Side-chain changes in a minibinder against a Cryptococcus J domain-containing protein

The site on this J domain-containing protein from Cryptococcus posed a problem of mixed chemistry. Its helices and loops presented a few leucines and a valine among many lysines, arginines and acidic residues. A binder had to cover the nonpolar surface while leaving the neighboring charges either paired or in water.

The target sequence was: MSSAAVDSAIKQSANDLAKELEVERVLKAFKLNPYDILDLPLSATESDVKKQYRKKSLLIHPDKYKHERGLEAFDFLKKAHDHLIDLDKRKDIDMIMTHARTQVLKTILGSGFSTNVADDDPRLANLSPPFEQQVRAKGREILVEDELARRRKTKLAYANEGAEKAKAEAEIASRKRKLEEQSKWEGE

The starting design, a helical minibinder of 63 residues, was: SIRKLFREFLDDLDEEEFASAYQAYKKGNAREVIEKWLKKNGKDPSKAKELEELMAEYFGDED

This is the structural model for those sequences.
């Protein structure tokens, strides 16, 4: 076996491993946070989002890599991309993640810290767990609370719809009884 | 499929049930919540392990 053939086989194995690891990373990412799914920092621009989505979706594309759950991971990447390019949805998630970052900073630095603390501030170095991981963990808690609020609003919307329908049905039944009573009186 | 069943599980939870599922996930005791849901909805209880794995993925299995 030639040296060139051995080198080619090693490169192919490394490429397949990278694809496998990316599918698994996406499948295990927290599904309510598009930044976790796309593996992007909060500072990502719209251009960064599009580039990252293209890079990752091409890496694990079903035509180039066969994986039992590859299409599922591919779809998660697409949904995360669509979330971050939608201006209203991105504004909502960015507000949540900025709030999470502020709360983590308050925990680490205490009250009275400057709001302009950069990610590379020495006071944030060497944290265990790392600062970014702490921000993502806090964001997870807030995003779950946001999902709870969405489910509460959905339940309230269904209850109001049912109440309005019941009220309308009662009014129709009342009108029907009045008409039947009036018809009985007039016919008799 | 198991992934369709997991979507049914997630979509069926109201606010309190979703909160309870998340807390059970954090405590490592999600299996019991899933088993109760499967029984309540007439689903195959042997699916509980697979649903627990999907639930861990949903909430982010790695720190």
């Amino acid at each position: 076996m030639s040296s060139a053939a051995v080198d080619s086989a090693i490169k192919q194995s490394a490429n397949d491993l990278a694809k496998e690891l990316e599918v698994e990373r996406v499948l295990k990412a927290f599904k309510l946070n598009p930044y976790d799914i796309l593996d992007l920092p909060l500072s990502a621009t719209e251009s960064d989002v599009k580039k990252q989505y293209r890079k990752k979706s091409l890496l694990i594309h079903p035509d180039k890599y066969k994986h039992e759950r590859g299409l599922e991971a591919f779809d998660f990447l697409k949904k995360a991309h669509d979330h971050l390019i939608d201006l209203d949805k991105r504004k909502d998630i960015d507000m949540i993640m900025t709030h999470a970052r502020t709360q983590v900073l308050k925990t680490i630095l205490g009250s009275g810290f400057s709001t302009n603390v950069a990610d590379d501030d020495p006071r944030l170095a060497n944290l265990s767990p790392p600062f970014e991981q702490q921000v993502r963990a806090k964001g997870r808690e807030i995003l779950v609370e946001d999902e709870l609020a969405r489910r509460r609003k959905t339940k309230l919307a269904y209850a109001n719809e049912g109440a309005e329908k019941a009220k309308a049905e009662a009014e129709i039944a009342s009108r029907k009884r009045k008409l039947e009573e009036q018809s009985k009186w007039e016919g008799e | 499929s198991i992934r369709k069943l997991f979507r049914e599980f997630l979509d069926d939870l109201d606010e309190e049930e979703f909160a309870s599922a998340y807390q059970a996930y954090k405590k490592g005791n999600a299996r019991e919540v899933i088993e109760k849901w499967l029984k309540k909805n007439g689903k195959d209880p042997s699916k509980a392990k697979e649903l627990e794995e999907l639930m861990a993925e949903y909430f982010g299995d790695e720190d």

All structures and binding effects described here were computed, not measured. Each mutant was made from the baseline, the best design up to that point, and compared with it.

In the starting model, the binder's second helix lay against target V144, E147, L148, R151 and R152. Its fourth helix and tail met target L27, K28, K31, L32 and R69, and its first helix reached target E72.

The first mutant combined F18S, Y22R and F59Y, and its predicted binding was far weaker. On the binder's second helix, F18 had rested against target E147, L148 and R151, and Y22 against target V144, which F59 also touched from the fourth helix. The mutant could not be placed reliably on the target. Making this aromatic cover more polar probably removed favorable burial, although no single change could be blamed.

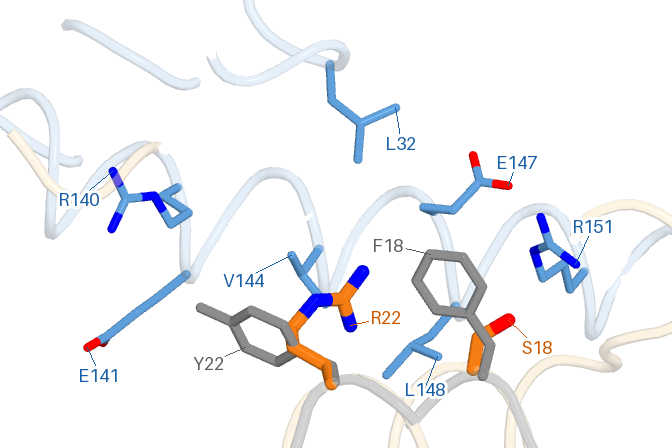
Binder Y22R and F18S are overlaid on the earlier pose near target V144, E147, L148 and R151, with old side chains in gray, new ones in orange and target residues in blue. These views use one predicted model apiece and draw its polar contacts as dashes; only those that persist from model to model count as bonds in the text.

Y22I alone was predicted to be severely damaging. The tyrosine had lain against target V144, whereas the isoleucine mutant had no dependable binding arrangement. Since isoleucine is nonpolar too, hydrophobicity alone seemed insufficient. The position may have needed the reach, flat ring or hydroxyl of tyrosine.

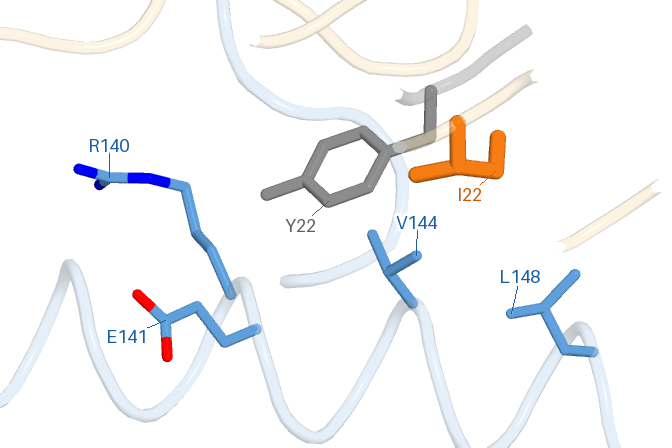
Binder Y22I is shown with target R140, E141, V144 and L148.

M55L, in the binder's fourth helix, increased predicted affinity and was carried forward. Neither methionine nor leucine kept a consistent contact with the target, but nearby binder E57 now settled against target K28. Leucine is less flexible than methionine and suits a helix, so it may have helped indirectly by steadying this part of the binder.

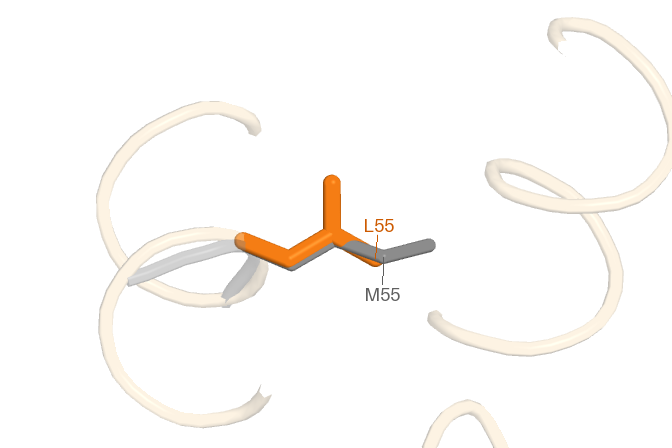
Binder M55L is shown, with no target residue near enough to draw.

With F18V, predicted affinity was far lower than that of the new baseline. The phenylalanine had spanned target E147, L148 and R151, and with valine no trustworthy placement emerged. Valine probably could not reach across the leucine and the carbon stems of its charged neighbors, and it is also less suited to helices. This agreed with the earlier mutant containing F18S and isolated the importance of the position.

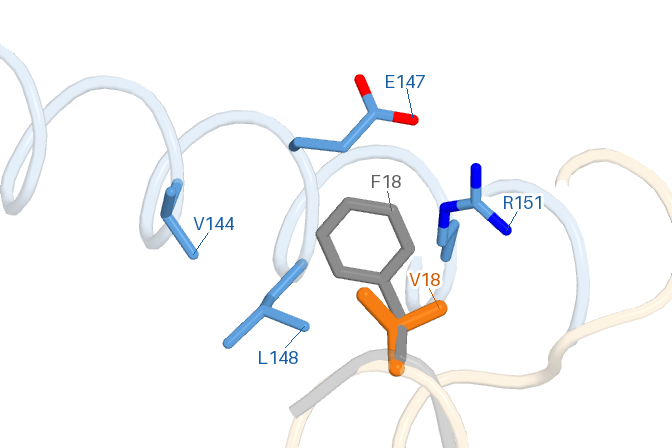
Binder F18V is superimposed on the earlier pose beside target V144, E147, L148 and R151.

The L54I mutant underperformed in silico. The leucine, on the binder's fourth helix, had only grazed target R69, and isoleucine made no lasting target contact. A new salt bridge from binder D63 to target R140 did not compensate. Branching next to the backbone may have disturbed the helix or drawn the side chain away from the target.

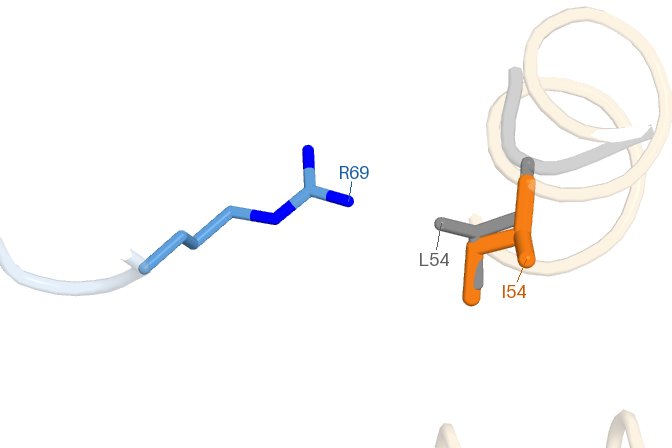
Binder L54I is shown next to target R69.

D61Q, in the binder's tail, was predicted to be tolerated, and the baseline was kept. The aspartate had leaned on target K28 and shared a backbone-to-backbone hydrogen bond with it. Glutamine lost the packing but preserved the bond, as might be expected of an interaction that uses no side-chain atoms.

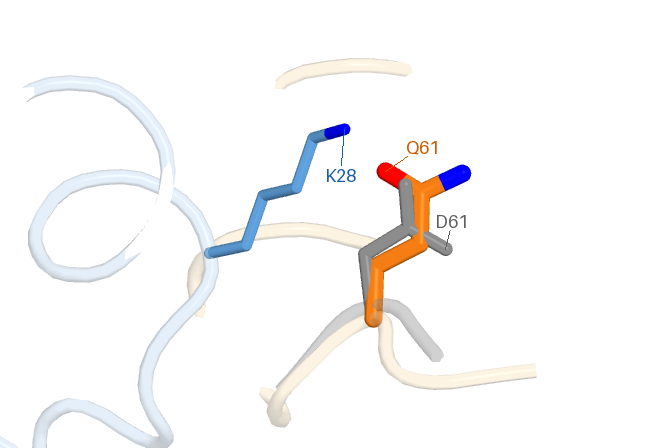
Binder D61Q is shown with target K28.

E62P left predicted binding about the same and was not adopted. This tail glutamate had formed a salt bridge with target R140, which proline only brushed. Binder D61 meanwhile gained a backbone hydrogen bond to that arginine. Either the new bond offset the loss or the salt bridge had contributed little.

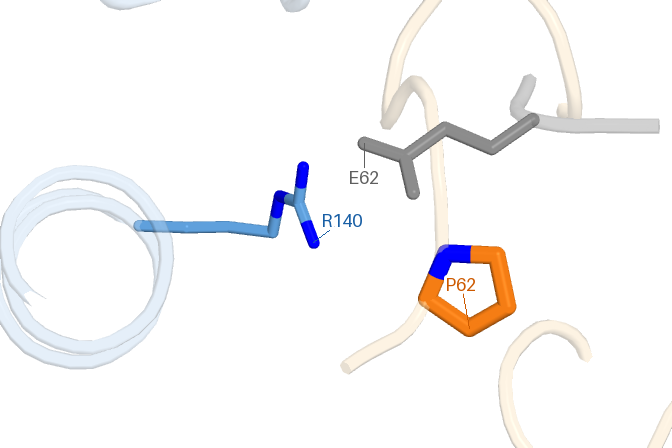
Binder E62P is shown near target R140, with the old binder overlaid on the new pose.

Predicted affinity decreased with E15Y. From the binder's second helix, the glutamate had lain against target L148 and R152 and formed a salt bridge with the latter. Tyrosine instead lay along target R151, R152 and K155, giving up both the leucine contact and the charge pair. This basic patch appeared to prefer a carboxylate to an aromatic ring.

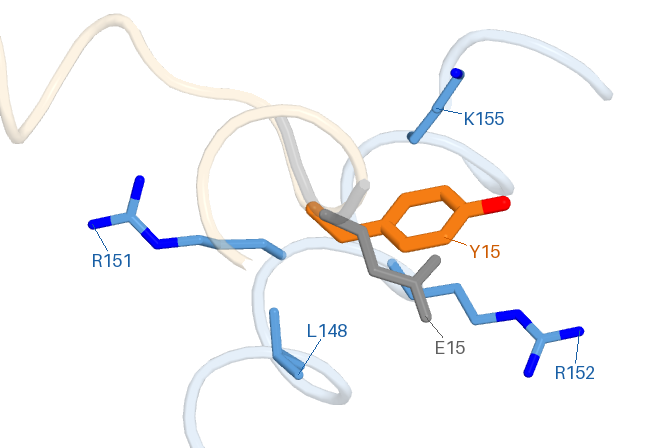
Binder E15Y is shown among target L148, R151, R152 and K155.

L54R was predicted to be advantageous and joined M55L in the baseline. Where leucine had scarcely reached target R69, arginine packed against it and formed a salt bridge with target E72. Binder R3 switched its own salt bridge from target E72 to target D75. Bringing arginines together carries an electrostatic cost, but their flat ends can stack, especially beside an acid. The longer reach and rearranged charge pairs plausibly outweighed the repulsion.

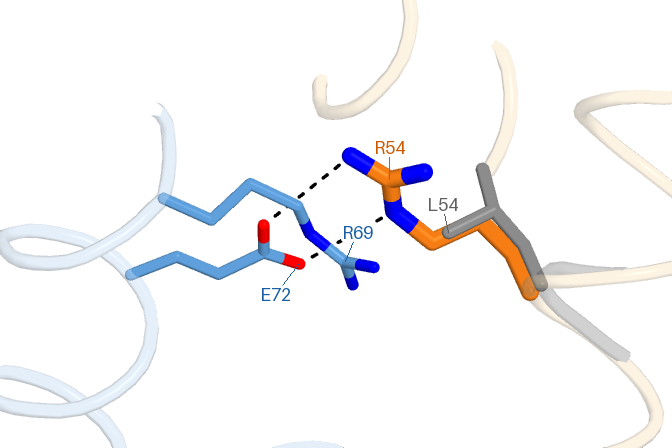
Binder L54R is shown with target R69 and E72.

E32K made no appreciable difference to predicted affinity and was not retained. Neither residue at this position on the binder's third helix engaged the target consistently, which probably explained why even a charge reversal mattered so little.

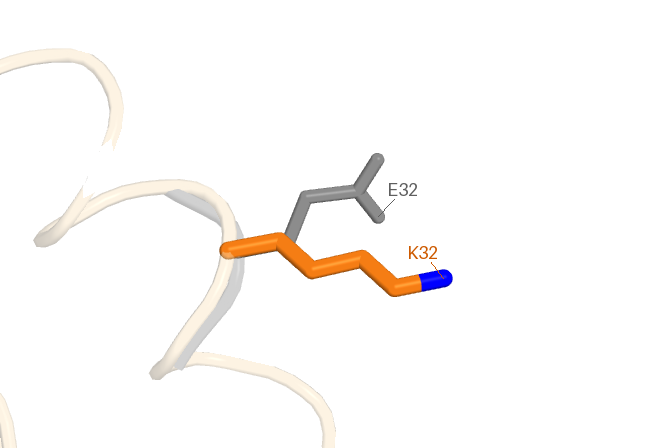
Binder E32K is shown without target residues, as none lay close enough.

The combination of R3Q, E15D and Y58E was predicted to be highly damaging. Binder R3 had touched target E72 and paired with D75, while binder E15 had paired with target R152. On the fourth helix, Y58 had packed against target K31 and L32 and shared a backbone hydrogen bond with K31. No reliable complex was obtained for the mutant. Neutralizing the arginine, shortening the acid and replacing a ring with a charge could each have hurt, but their effects were not separable.

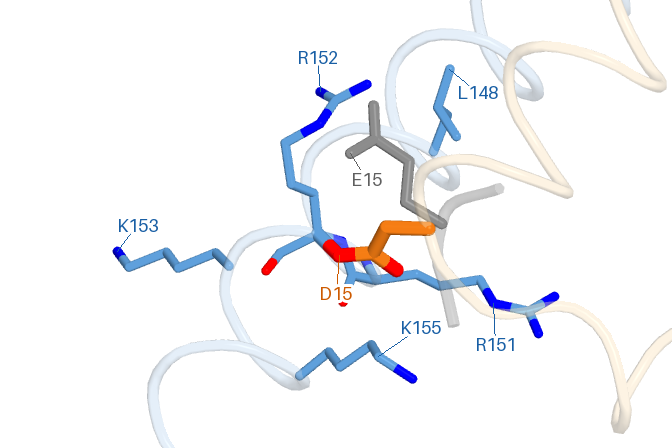
Binder E15D is shown with target L148, R151, R152, K153 and K155.

I34V was predicted to be neutral, so the baseline stood. This third-helix position had no persistent target contact before or after, and the binder apparently accommodated a slightly smaller nonpolar side chain there.

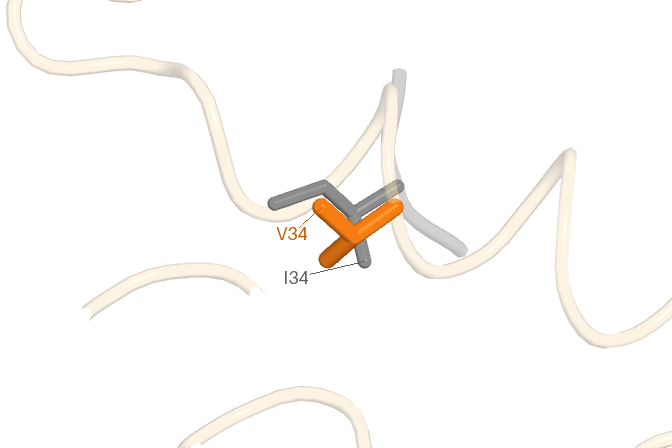
Binder I34V is shown, with the target too distant to appear.

D61Q was tried again, now alongside R54, and predicted binding was essentially unchanged, so it was left out. As before, glutamine kept the backbone bond to target K28 and lost the packing. This time the mutant also lost contacts that the baseline made with target E141: a hydrogen bond and packing from binder Y22, and a salt bridge from binder K26. Their loss at no evident cost suggested that they were secondary.

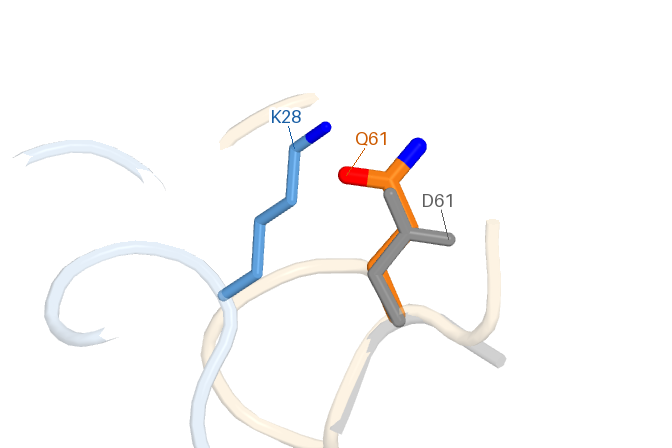
Binder D61Q is shown beside target K28.

A mutant carrying K26R, R54N and E62D underperformed by a wide margin in silico. Binder R26 did not keep the lysine's salt bridge to target E141, and binder Y22 also lost hold of that residue. Binder D62 no longer engaged target R140, and N54 only skimmed target R69 and E72, without a salt bridge. Because the bridges to target E141 and R140 had been lost harmlessly in earlier mutants, R54N was the likeliest cause, although the losses may have added up.

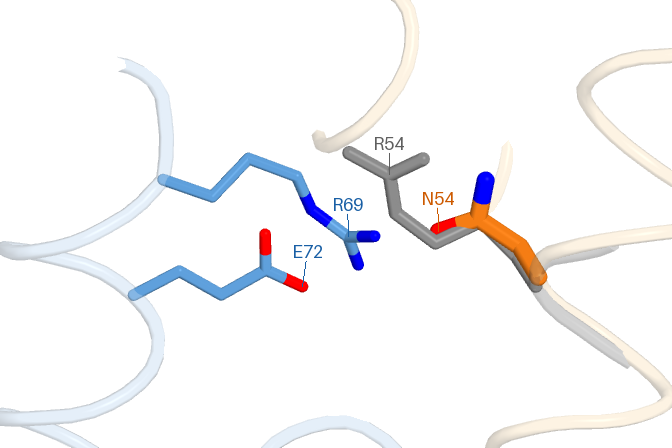
Binder R54N is shown facing target R69 and E72.

Predicted binding was weaker with L13F, in the loop before the binder's second helix. Leucine and phenylalanine both made a backbone hydrogen bond to target R151. Binder Y22 and K26 lost their contacts with target E141, but that had also happened without penalty with D61Q, so the contacts did not clearly explain the result. The larger ring may have fitted poorly within the binder.

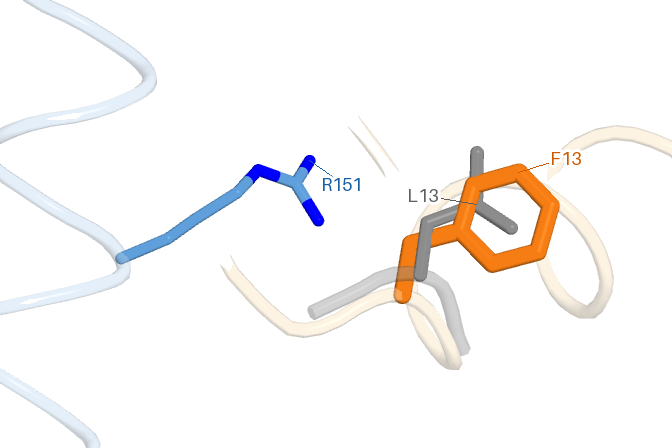
Binder L13F is shown with target R151.

Together, Y25T, D61L and D63Q outperformed the baseline in silico, and all were carried forward. Position 25, on the binder's second helix, had no regular target contact in either form, but the tail rearranged. L61 gave up the aspartate's backbone bond and packing with target K28 and lay against target R140. That arginine also gained packing from binder Y22 and a backbone hydrogen bond from binder G60. Binder E62 traded its salt bridge with target R140 for packing on target K28, which binder Q63 touched lightly. Fuller enclosure of the arginine's long side chain may have supplied the benefit, but none of these changes was tested alone.

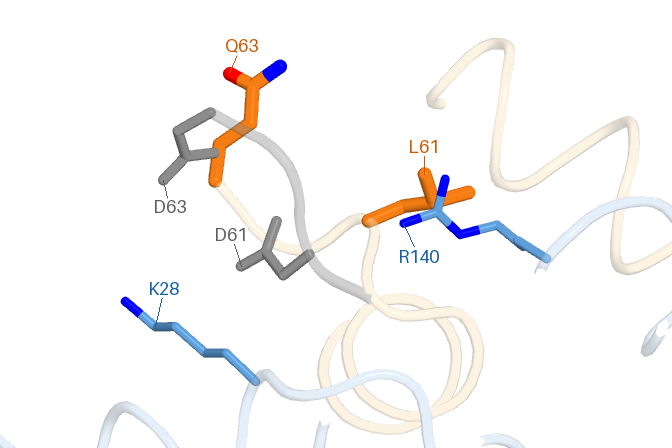
Binder D61L and D63Q are shown with target K28 and R140.

S20E was predicted to be tolerated, with no gain, and was not kept. Although it sat on the binder's second helix, neither serine nor glutamate held a contact with the target, so the added charge presumably found no partner there.

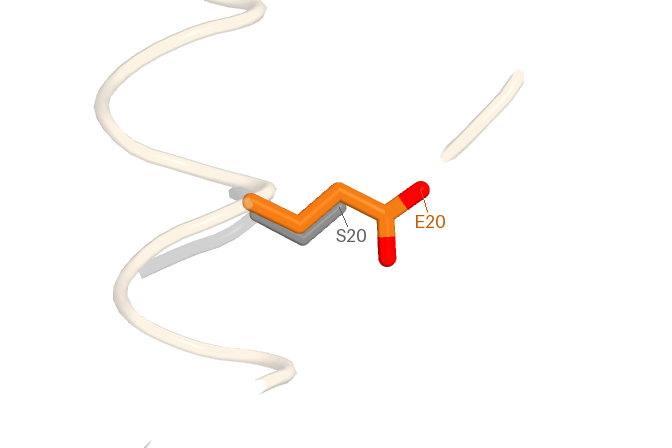
Binder S20E is shown, with no target residue within drawing range.

The best design overall carried Y25T, L54R, M55L, D61L and D63Q. Its predicted binding was far stronger than that of the starting design, and its interface was modelled with confidence.

Its sequence was: SIRKLFREFLDDLDEEEFASAYQATKKGNAREVIEKWLKKNGKDPSKAKELEERLAEYFGLEQ

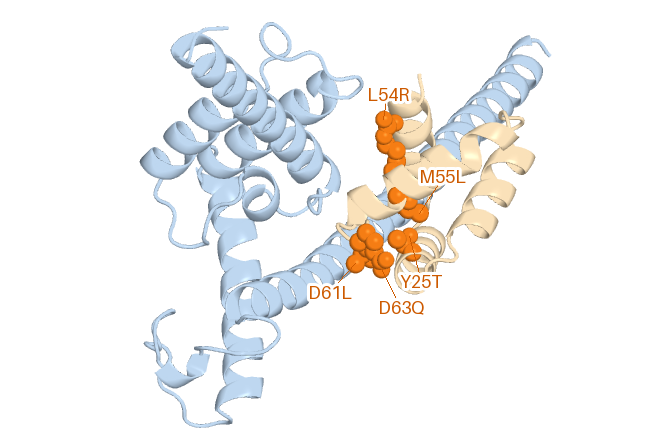
The whole final complex is shown with the target in pale blue, the binder in pale orange and the side chains that differ from the start as orange spheres.

Above all, the predictions favored large aromatic side chains on the binder's second helix, with F18 across target E147, L148 and R151, and Y22 against target R140, E141 and V144. Binder Y58 on target K31 and L32, and binder F59 on target V144, extended that cover, although they were changed only in combinations. Binder E57 packed on target L27 and K28 and paired with target R69, but was never varied. Backbone hydrogen bonds tied binder L10 and L13 to target R151.

Around these residues, the predictions favored long charged side chains matched to local partners: glutamate at binder position 15 for target R152, and arginine at 54 for target E72, with binder R3 reaching target D75. They also favored leucine at binder position 55 and, as part of a combined change, a tail with leucine at 61 against target R140. The salt bridges to target E141 and R140 appeared dispensable, and binder positions 20, 32 and 34 accepted the changes tried. The changes to avoid, on these predictions, were smaller branched residues at binder positions 18 and 22, tyrosine at 15, phenylalanine at 13, isoleucine and probably asparagine at 54, and combinations that replaced interface rings with small polar or charged side chains.